# Tuning a minibinder against an integrase zinc-binding domain

The surface this binder covers is part helix and part loop. A helical stretch exposes proline, tryptophan and tyrosine side chains, while lysines and arginines lie around it and along the neighbouring loops. It belongs to an integrase zinc-binding domain-containing protein from Ecdysozoa, and the binder is an 88-residue, three-helix miniprotein.

Target sequence: MQRRFYEELSNARATAAKNSVSLSETTYRKLLSDVLKAKKTAKKEPRDYWLLNRYDVMVIGNKSKLIYPVREGVNAIRFYVPDSELFDVLHEAHLAVGHGGRDRTLKELSPKYKNITRYDIELYLQICEPCQKKQKGAKKGALASPISVHVVR

Starting binder: GEEEQRKAEEGRDELREMAENIRQRIEAGDPETEKRIEDAESALFLAAGMMAHWPNVPGLQEDLEELREILEEFLRQLIARAAREAAQ

A model of the two together, with the target as the first chain:
Amino acid sequence: MQRRFYEELSNARATAAKNSVSLSETTYRKLLSDVLKAKKTAKKEPRDYWLLNRYDVMVIGNKSKLIYPVREGVNAIRFYVPDSELFDVLHEAHLAVGHGGRDRTLKELSPKYKNITRYDIELYLQICEPCQKKQKGAKKGALASPISVHVVR
Amino acid sequence: GEEEQRKAEEGRDELREMAENIRQRIEAGDPETEKRIEDAESALFLAAGMMAHWPNVPGLQEDLEELREILEEFLRQLIARAAREAAQ
Repeated sequence: MQRRFYEELSNARATAAKNSVSLSETTYRKLLSDVLKAKKTAKKEPRDYWLLNRYDVMVIGNKSKLIYPVREGVNAIRFYVPDSELFDVLHEAHLAVGHGGRDRTLKELSPKYKNITRYDIELYLQICEPCQKKQKGAKKGALASPISVHVVR
Repeated sequence: GEEEQRKAEEGRDELREMAENIRQRIEAGDPETEKRIEDAESALFLAAGMMAHWPNVPGLQEDLEELREILEEFLRQLIARAAREAAQ
């Protein structure tokens, strides 16, 4: 599943007009570095203010993580997810909602993550074999009414 | 000087890339309308900051005004789309 996911993600990027908003590892690391520099510099330039309006850094253990800046009155921390972590984040959220559809998976993810889209979730769902099996069964089950179920001999 | 002009031109070129990305997503029918609104607003914030910071760089104000007008048009389109989606 993971290899197929990243193959499809790579294909989606080659067709830029359909790309997810996920971050390459190189871009993520550059943003971390630039945000840290912007926080330290006394002589800020326009890009520094732009970066700090869009990004912040949180240290968790020994790792620096890119987050959306915490607004006053909001207690939620929302992470930016680099490409290298995207599959695992989608997989865990999807299991947490019991192989739920796109909307249930998004509801689980959107309070925690800034840059995960419906497109990212749809890409994951296309490769989730249990959900593909359910989709086949759901179509057949949708043709069988509740009355049909009760009349099973 | 040269260093100031080089930094201003780099910022303008980065802003052009942001505008082009937003344009492409609008044309492709990107369903993440609110995220595209945030992107356009973020780019307008950068443009305003650059105009204020580099008032005397030759040609920069004109280039940034052109980009601001483009981004404002994108923002109007996205807001109109968001309103239609909310009415459904």

All structures and changes in binding described here are computed, with none measured at the bench. Substitutions are always in the binder, and each mutant is compared with its parent, the best design up to that point.

## 1. S42D and R76K

S42, in helix 2, hydrogen bonds to target W50 and R54. R76, in helix 3, has no lasting contact. What happens with aspartate at 42 and lysine at 76?

Prediction: The mutant ranks worse and cannot be placed confidently on the target. A charged group may fit poorly against W50, although the two substitutions cannot be separated.

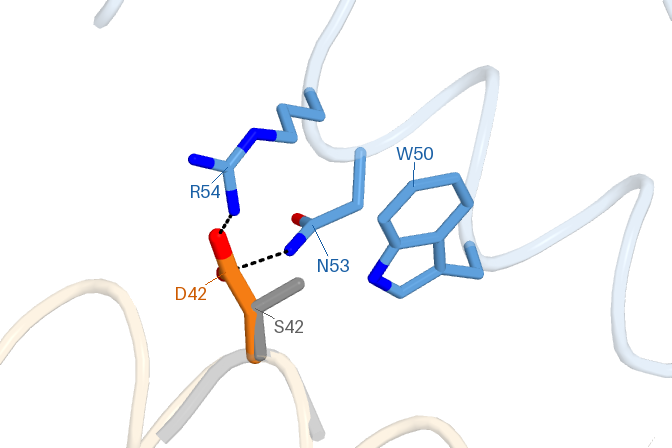
S42D beside target W50, N53 and R54, with the old side chain gray, the new one orange and target residues blue. The close-ups each come from a single predicted structure, whose polar contacts are dashed; a bond that most other predictions lack is treated as absent in the text.

## 2. R25N and W54L

R25, in helix 1, hydrogen bonds to the backbone of target N19, while the loop residue W54 rests against target P46. Can smaller side chains do these jobs?

Prediction: This is a far poorer predicted binder, with no reliable binding position. Asparagine lacks arginine's reach and leucine lacks a ring to lay against proline, so either could be responsible.

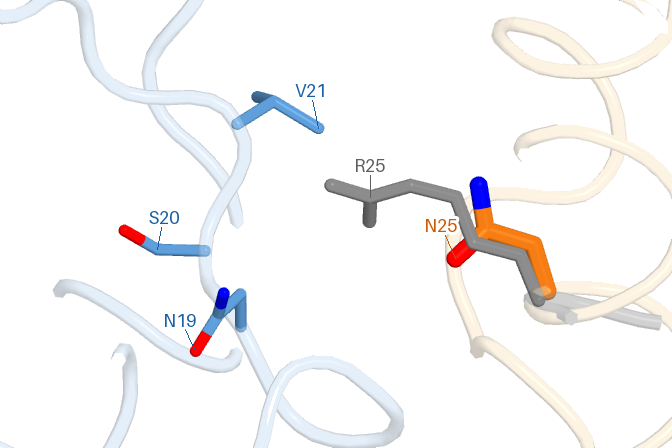
R25N overlaid on the parent's pose, near target N19, S20 and V21.

## 3. R36M

R36, in helix 2, only grazes target V21. What does an uncharged methionine do here?

Prediction: It brings a large predicted gain, and R36M is carried forward. The binder settles into a different position, yet M36 makes no lasting contact, so direct contacts do not explain the result. Shedding a positive charge near a basic surface may help.

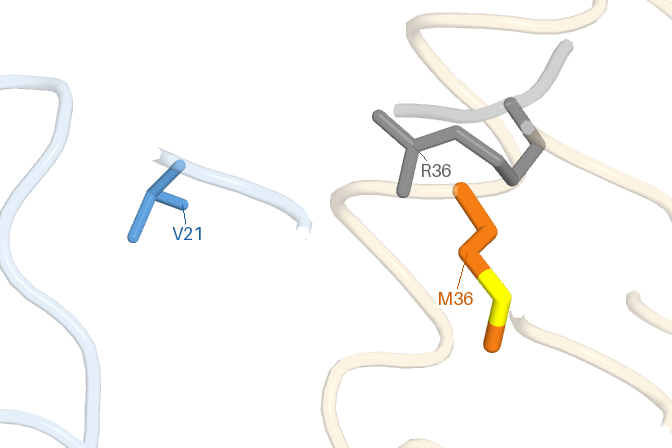
R36M near target V21.

## 4. E32D and A86V

E32, in the loop after helix 1, lies against target T117 and engages R118 through both a salt bridge and a backbone hydrogen bond. A86, in helix 3, has no stable contact. How do a shorter acid and a valine fare?

Prediction: The pair ranks far worse, and its placement is uncertain. E32D is the likelier cause because it alters an interface residue, but this mutant alone cannot show that.

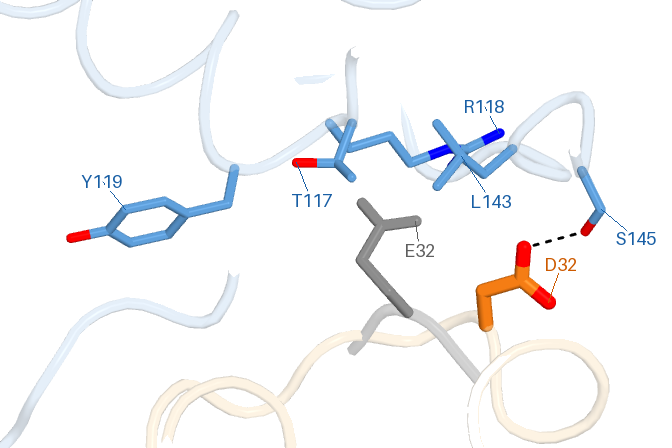
E32D with target T117, R118, Y119, L143 and S145.

## 5. D30Y and L46K

The loop residue D30 has no consistent partner on the target. L46, in helix 2, nestles against target P46 and W50. What follows from tyrosine at 30 and lysine at 46?

Prediction: The mutant is predicted to bind much more weakly and has no dependable pose. Burying lysine's charge between nonpolar rings is probably costly, though D30Y may contribute.

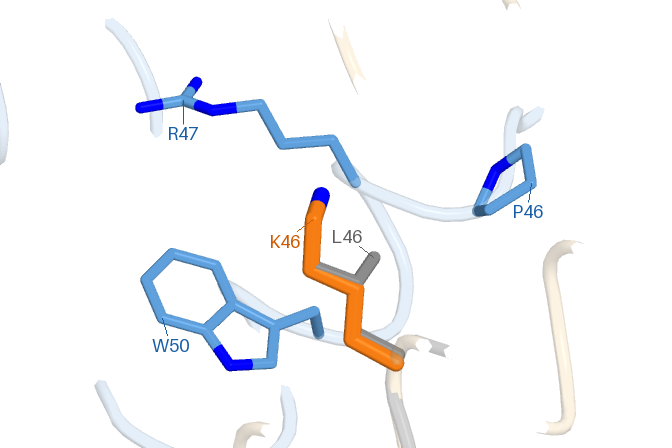
L46K overlaid on the parent's pose, with target P46, R47 and W50.

## 6. E32D

The parent's E32 contacts target T117 and R118. What does aspartate do there on its own?

Prediction: The predicted loss is large, again without a trustworthy pose, so A86V is not needed to explain mutant 4. Aspartate has the same charge but is one carbon shorter, which suggests that reach matters.

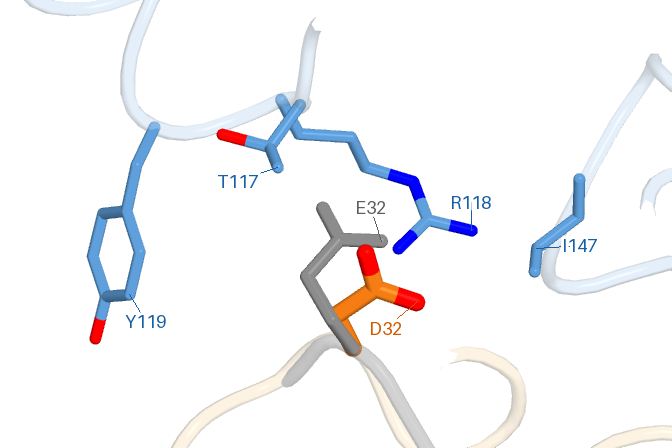
E32D overlaid on the parent's pose, with target T117, R118, Y119 and I147.

## 7. E34R

E34, in helix 2, makes no persistent contact with the target. Does reversing its charge matter?

Prediction: E34R ranks far worse. The binder moves, bringing its E14 against target W50, and R34 sits close to target R78. Repulsion between the arginines is a plausible cause, so even a residue without contacts may need a suitable charge.

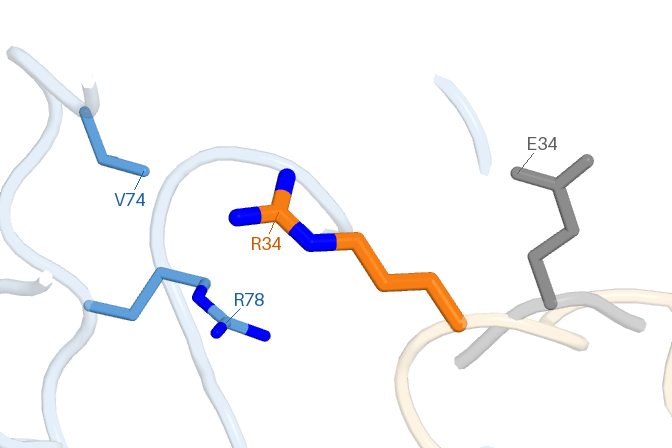
E34R near target V74 and R78, with the parent overlaid on the new pose.

## 8. E38R and E85H

E38, in helix 2, forms a salt bridge with target K114. E85, in helix 3, has no regular contact. What if they become arginine and histidine?

Prediction: The result is a much poorer predicted binder whose position is unresolved. R38 would face a lysine, turning attraction into repulsion, but its effect is not isolated from that of E85H.

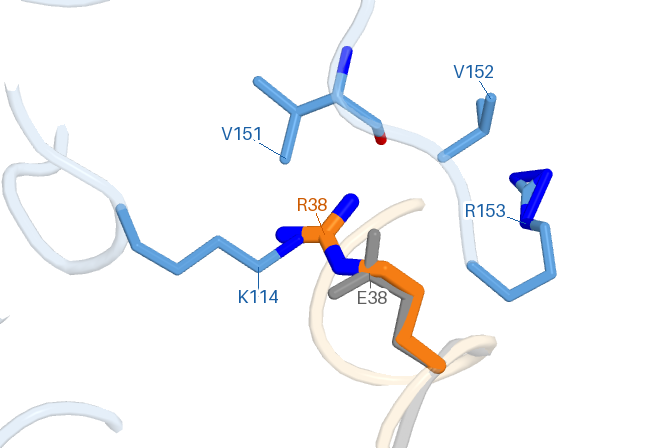
E38R overlaid on the parent's pose, with target K114, V151, V152 and R153.

## 9. K35H

K35, in helix 2, touches target T117 and hydrogen bonds to the backbone of target K114. How does histidine compare?

Prediction: K35H is predicted to bind more tightly and joins the parent. H35 keeps the hydrogen bond and now leans on target V21 instead of T117. Histidine is mostly uncharged, which may suit these basic surroundings better than lysine.

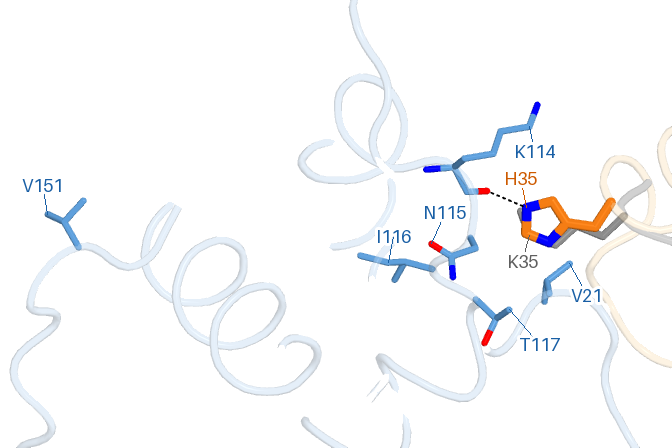
K35H among target V21, K114, N115, I116, T117 and V151.

## 10. Q24R

Q24, in helix 1, brushes target A17. What does a longer, positively charged side chain change?

Prediction: The ranking is essentially unchanged, and the parent stays. R24 makes fuller contact with A17, apparently to little effect. Added positive charge is evidently tolerated beside this uncharged residue.

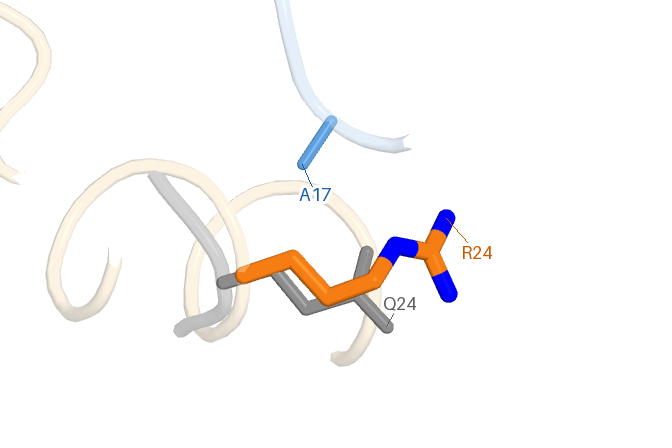
Q24R next to target A17.

## 11. W54Y

The binder's W54 sits against target P46. Can tyrosine stand in for it?

Prediction: The two rank about level, so W54 is retained. Y54 preserves the contact with P46, suggesting that either aromatic ring offers a suitable face to the proline.

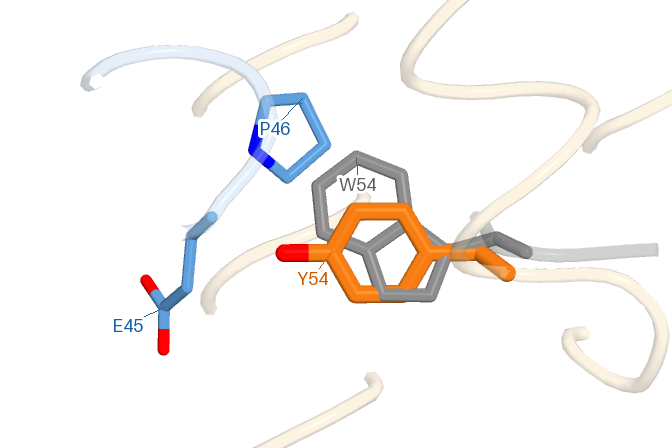
W54Y beside target E45 and P46.

## 12. F45G

F45, in helix 2, lies against target Y49, W50 and N53. What happens when glycine removes its side chain?

Prediction: F45G is predicted to destabilize the complex severely, leaving no convincing pose. The likely cost is the lost aromatic packing, perhaps compounded by glycine's tendency to loosen a helix.

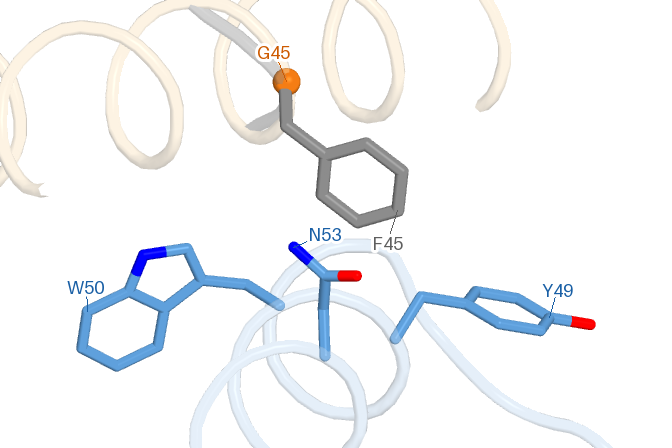
F45G overlaid on the parent's pose, with target Y49, W50 and N53.

## 13. H35N

H35 contacts target V21 and the backbone of target K114. How does asparagine perform in its place?

Prediction: There is no clear gain or loss, and H35 stays. N35 lacks the hydrogen bond and only skims target V21 and T117. The gain in mutant 9 therefore probably owes more to removing lysine than to histidine's own contacts.

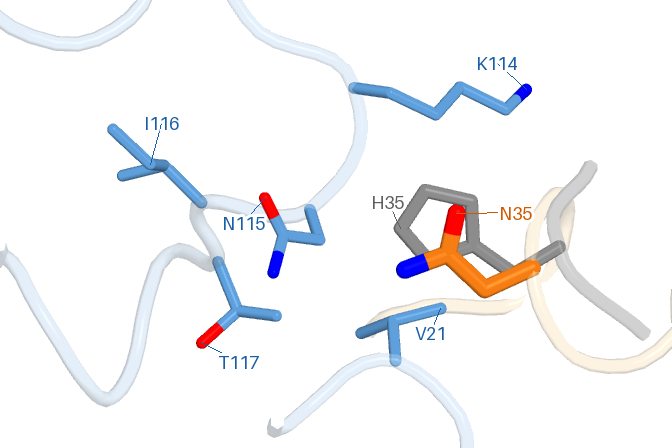
H35N among target V21, K114, N115, I116 and T117.

## 14. E38N

E38 pairs with target K114. What is the effect of a neutral amide here?

Prediction: The mutant ranks about the same and is not adopted. N38 has only glancing contact with target R54, Y68 and K114, and binder S42 loses a hydrogen bond to target W50. The salt bridge seems dispensable, so any harm from R38 in mutant 8 more likely reflects arginine's charge or bulk.

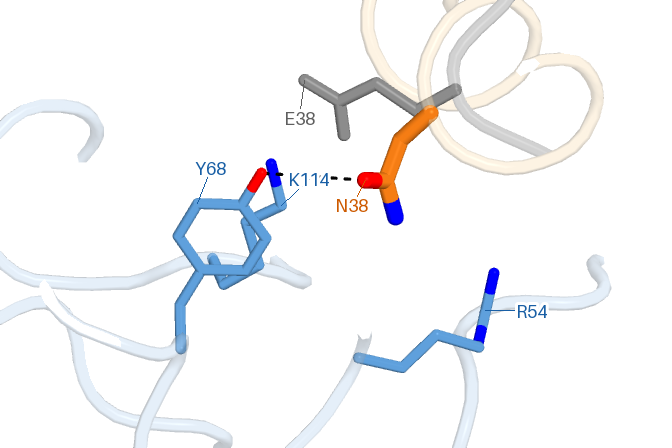
E38N with target R54, Y68 and K114.

## 15. E32P

E32 touches target T117 and holds both the side chain and the backbone of target R118. What does a rigid proline do in this loop?

Prediction: It causes a large predicted loss. P32 still touches T117, and binder P31 now meets target Y119, but the salt bridge and hydrogen bond to R118 are gone. Nonpolar contact apparently cannot replace them, and proline may also reshape the loop.

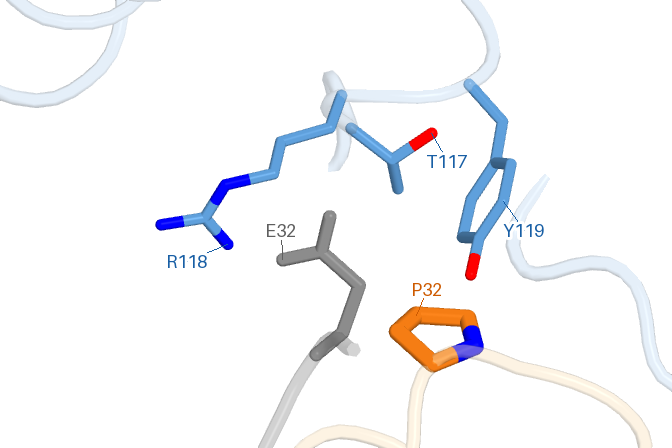
E32P with target T117, R118 and Y119.

## 16. P31E and G49L

The loop residue P31 rests against target R118, while G49, in helix 2, scarcely reaches target P46. How do glutamate and leucine fare together?

Prediction: The mutant ranks better, and both substitutions are carried forward. E31 keeps the R118 contact and adds a salt bridge to target R102, although it lies near the like-charged target E122. L49 fits against target P46 and Y49. Binder F45 gives up its contact with Y49, and binder S42 gains a backbone hydrogen bond to target W50. The new charge pair, the leucine packing or both could account for the gain.

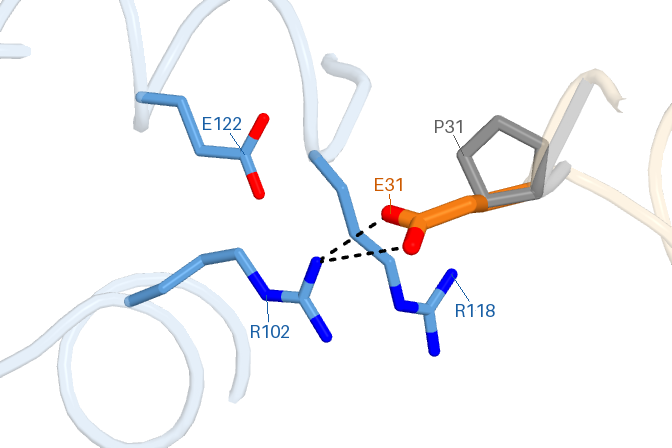
P31E with target R102, R118 and E122, the parent overlaid on the new pose.

## 17. E14P

E14, in helix 1, forms a salt bridge with target R47. What does proline do at this position?

Prediction: E14P ranks far worse. The salt bridge disappears and the binder shifts. Its N21 switches from the backbone of target K18 to that of S20, and its Q24 leaves target A17. Its R25 loses a hydrogen bond to S20 and ends up against target V21, near the positive target R54. Proline probably distorts the helix, so the lost charge pair may be only part of the cost.

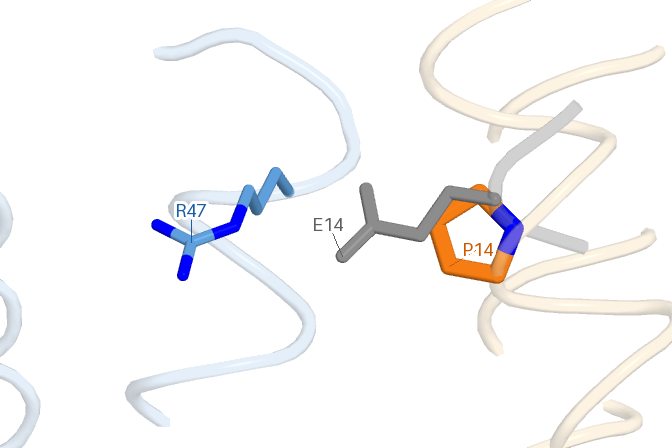
E14P near target R47.

## 18. E32D

E32, now next to E31, still contacts target T117 and R118. How does aspartate fare in this parent?

Prediction: The mutant is a poorer predicted binder, though the loss is smaller than in mutant 6. D32 keeps the T117 contact and the salt bridge but misses the backbone hydrogen bond to R118, and binder E31 loses its contact with R118. The newer parent may cushion the change, but glutamate's length still appears to fit best.

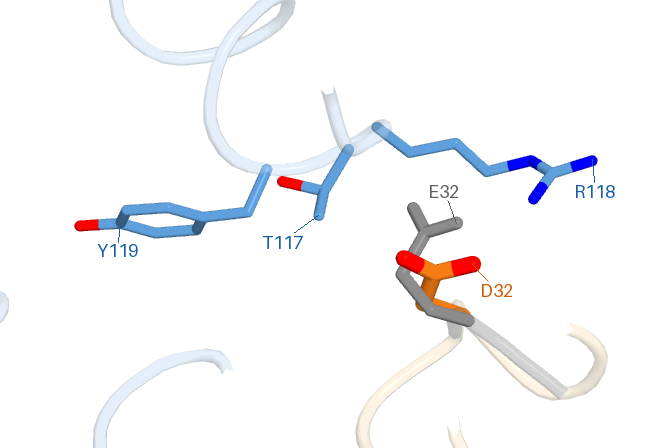
E32D with target T117, R118 and Y119.

## What this target wants

The best design overall is mutant 16, which carries P31E, K35H, R36M and G49L. It ranks far better than the starting binder, and its interface is predicted with confidence.

Final binder: GEEEQRKAEEGRDELREMAENIRQRIEAGDEETEHMIEDAESALFLAALMMAHWPNVPGLQEDLEELREILEEFLRQLIARAAREAAQ

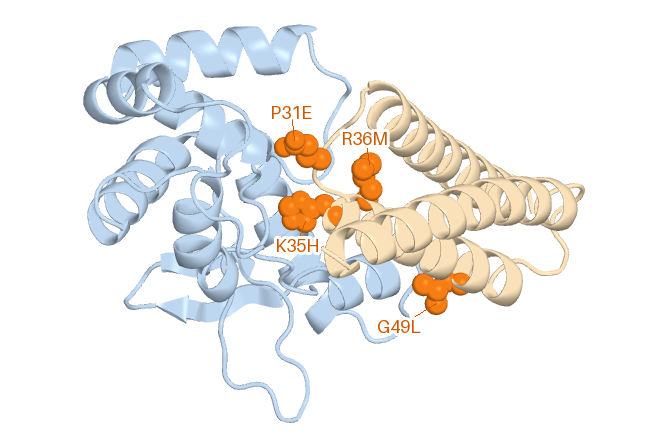
The final complex, with the target pale blue, the binder pale orange and the side chains that differ from the start as orange spheres.

The predictions favor nonpolar and aromatic side chains over target P46, Y49 and W50. Binder F45 has the clearest support, and it is joined by M18, L46, L49, M50, H53 and W54, where tyrosine serves about equally well. The small, polar S42 hydrogen bonds to target W50 alongside them.

Around that patch, binder acids meet target bases. Glutamate at 32 is preferred to both aspartate and proline, probably because it reaches the side chain and backbone of target R118 together. Binder E14, E31 and D39 pair with target R47, R102 and R54 respectively, though their individual worth is less certain. Position 38 accepts a neutral amide.

The predictions argue against arginine at 34 or 36 and lysine at 35, favoring glutamate at 34, methionine at 36, and histidine or asparagine at 35. They also disfavor glycine at 45 and proline at 14. Aspartate at 42, lysine at 46, arginine at 38, asparagine at 25 and leucine at 54 are suspect, but each appears only alongside another substitution.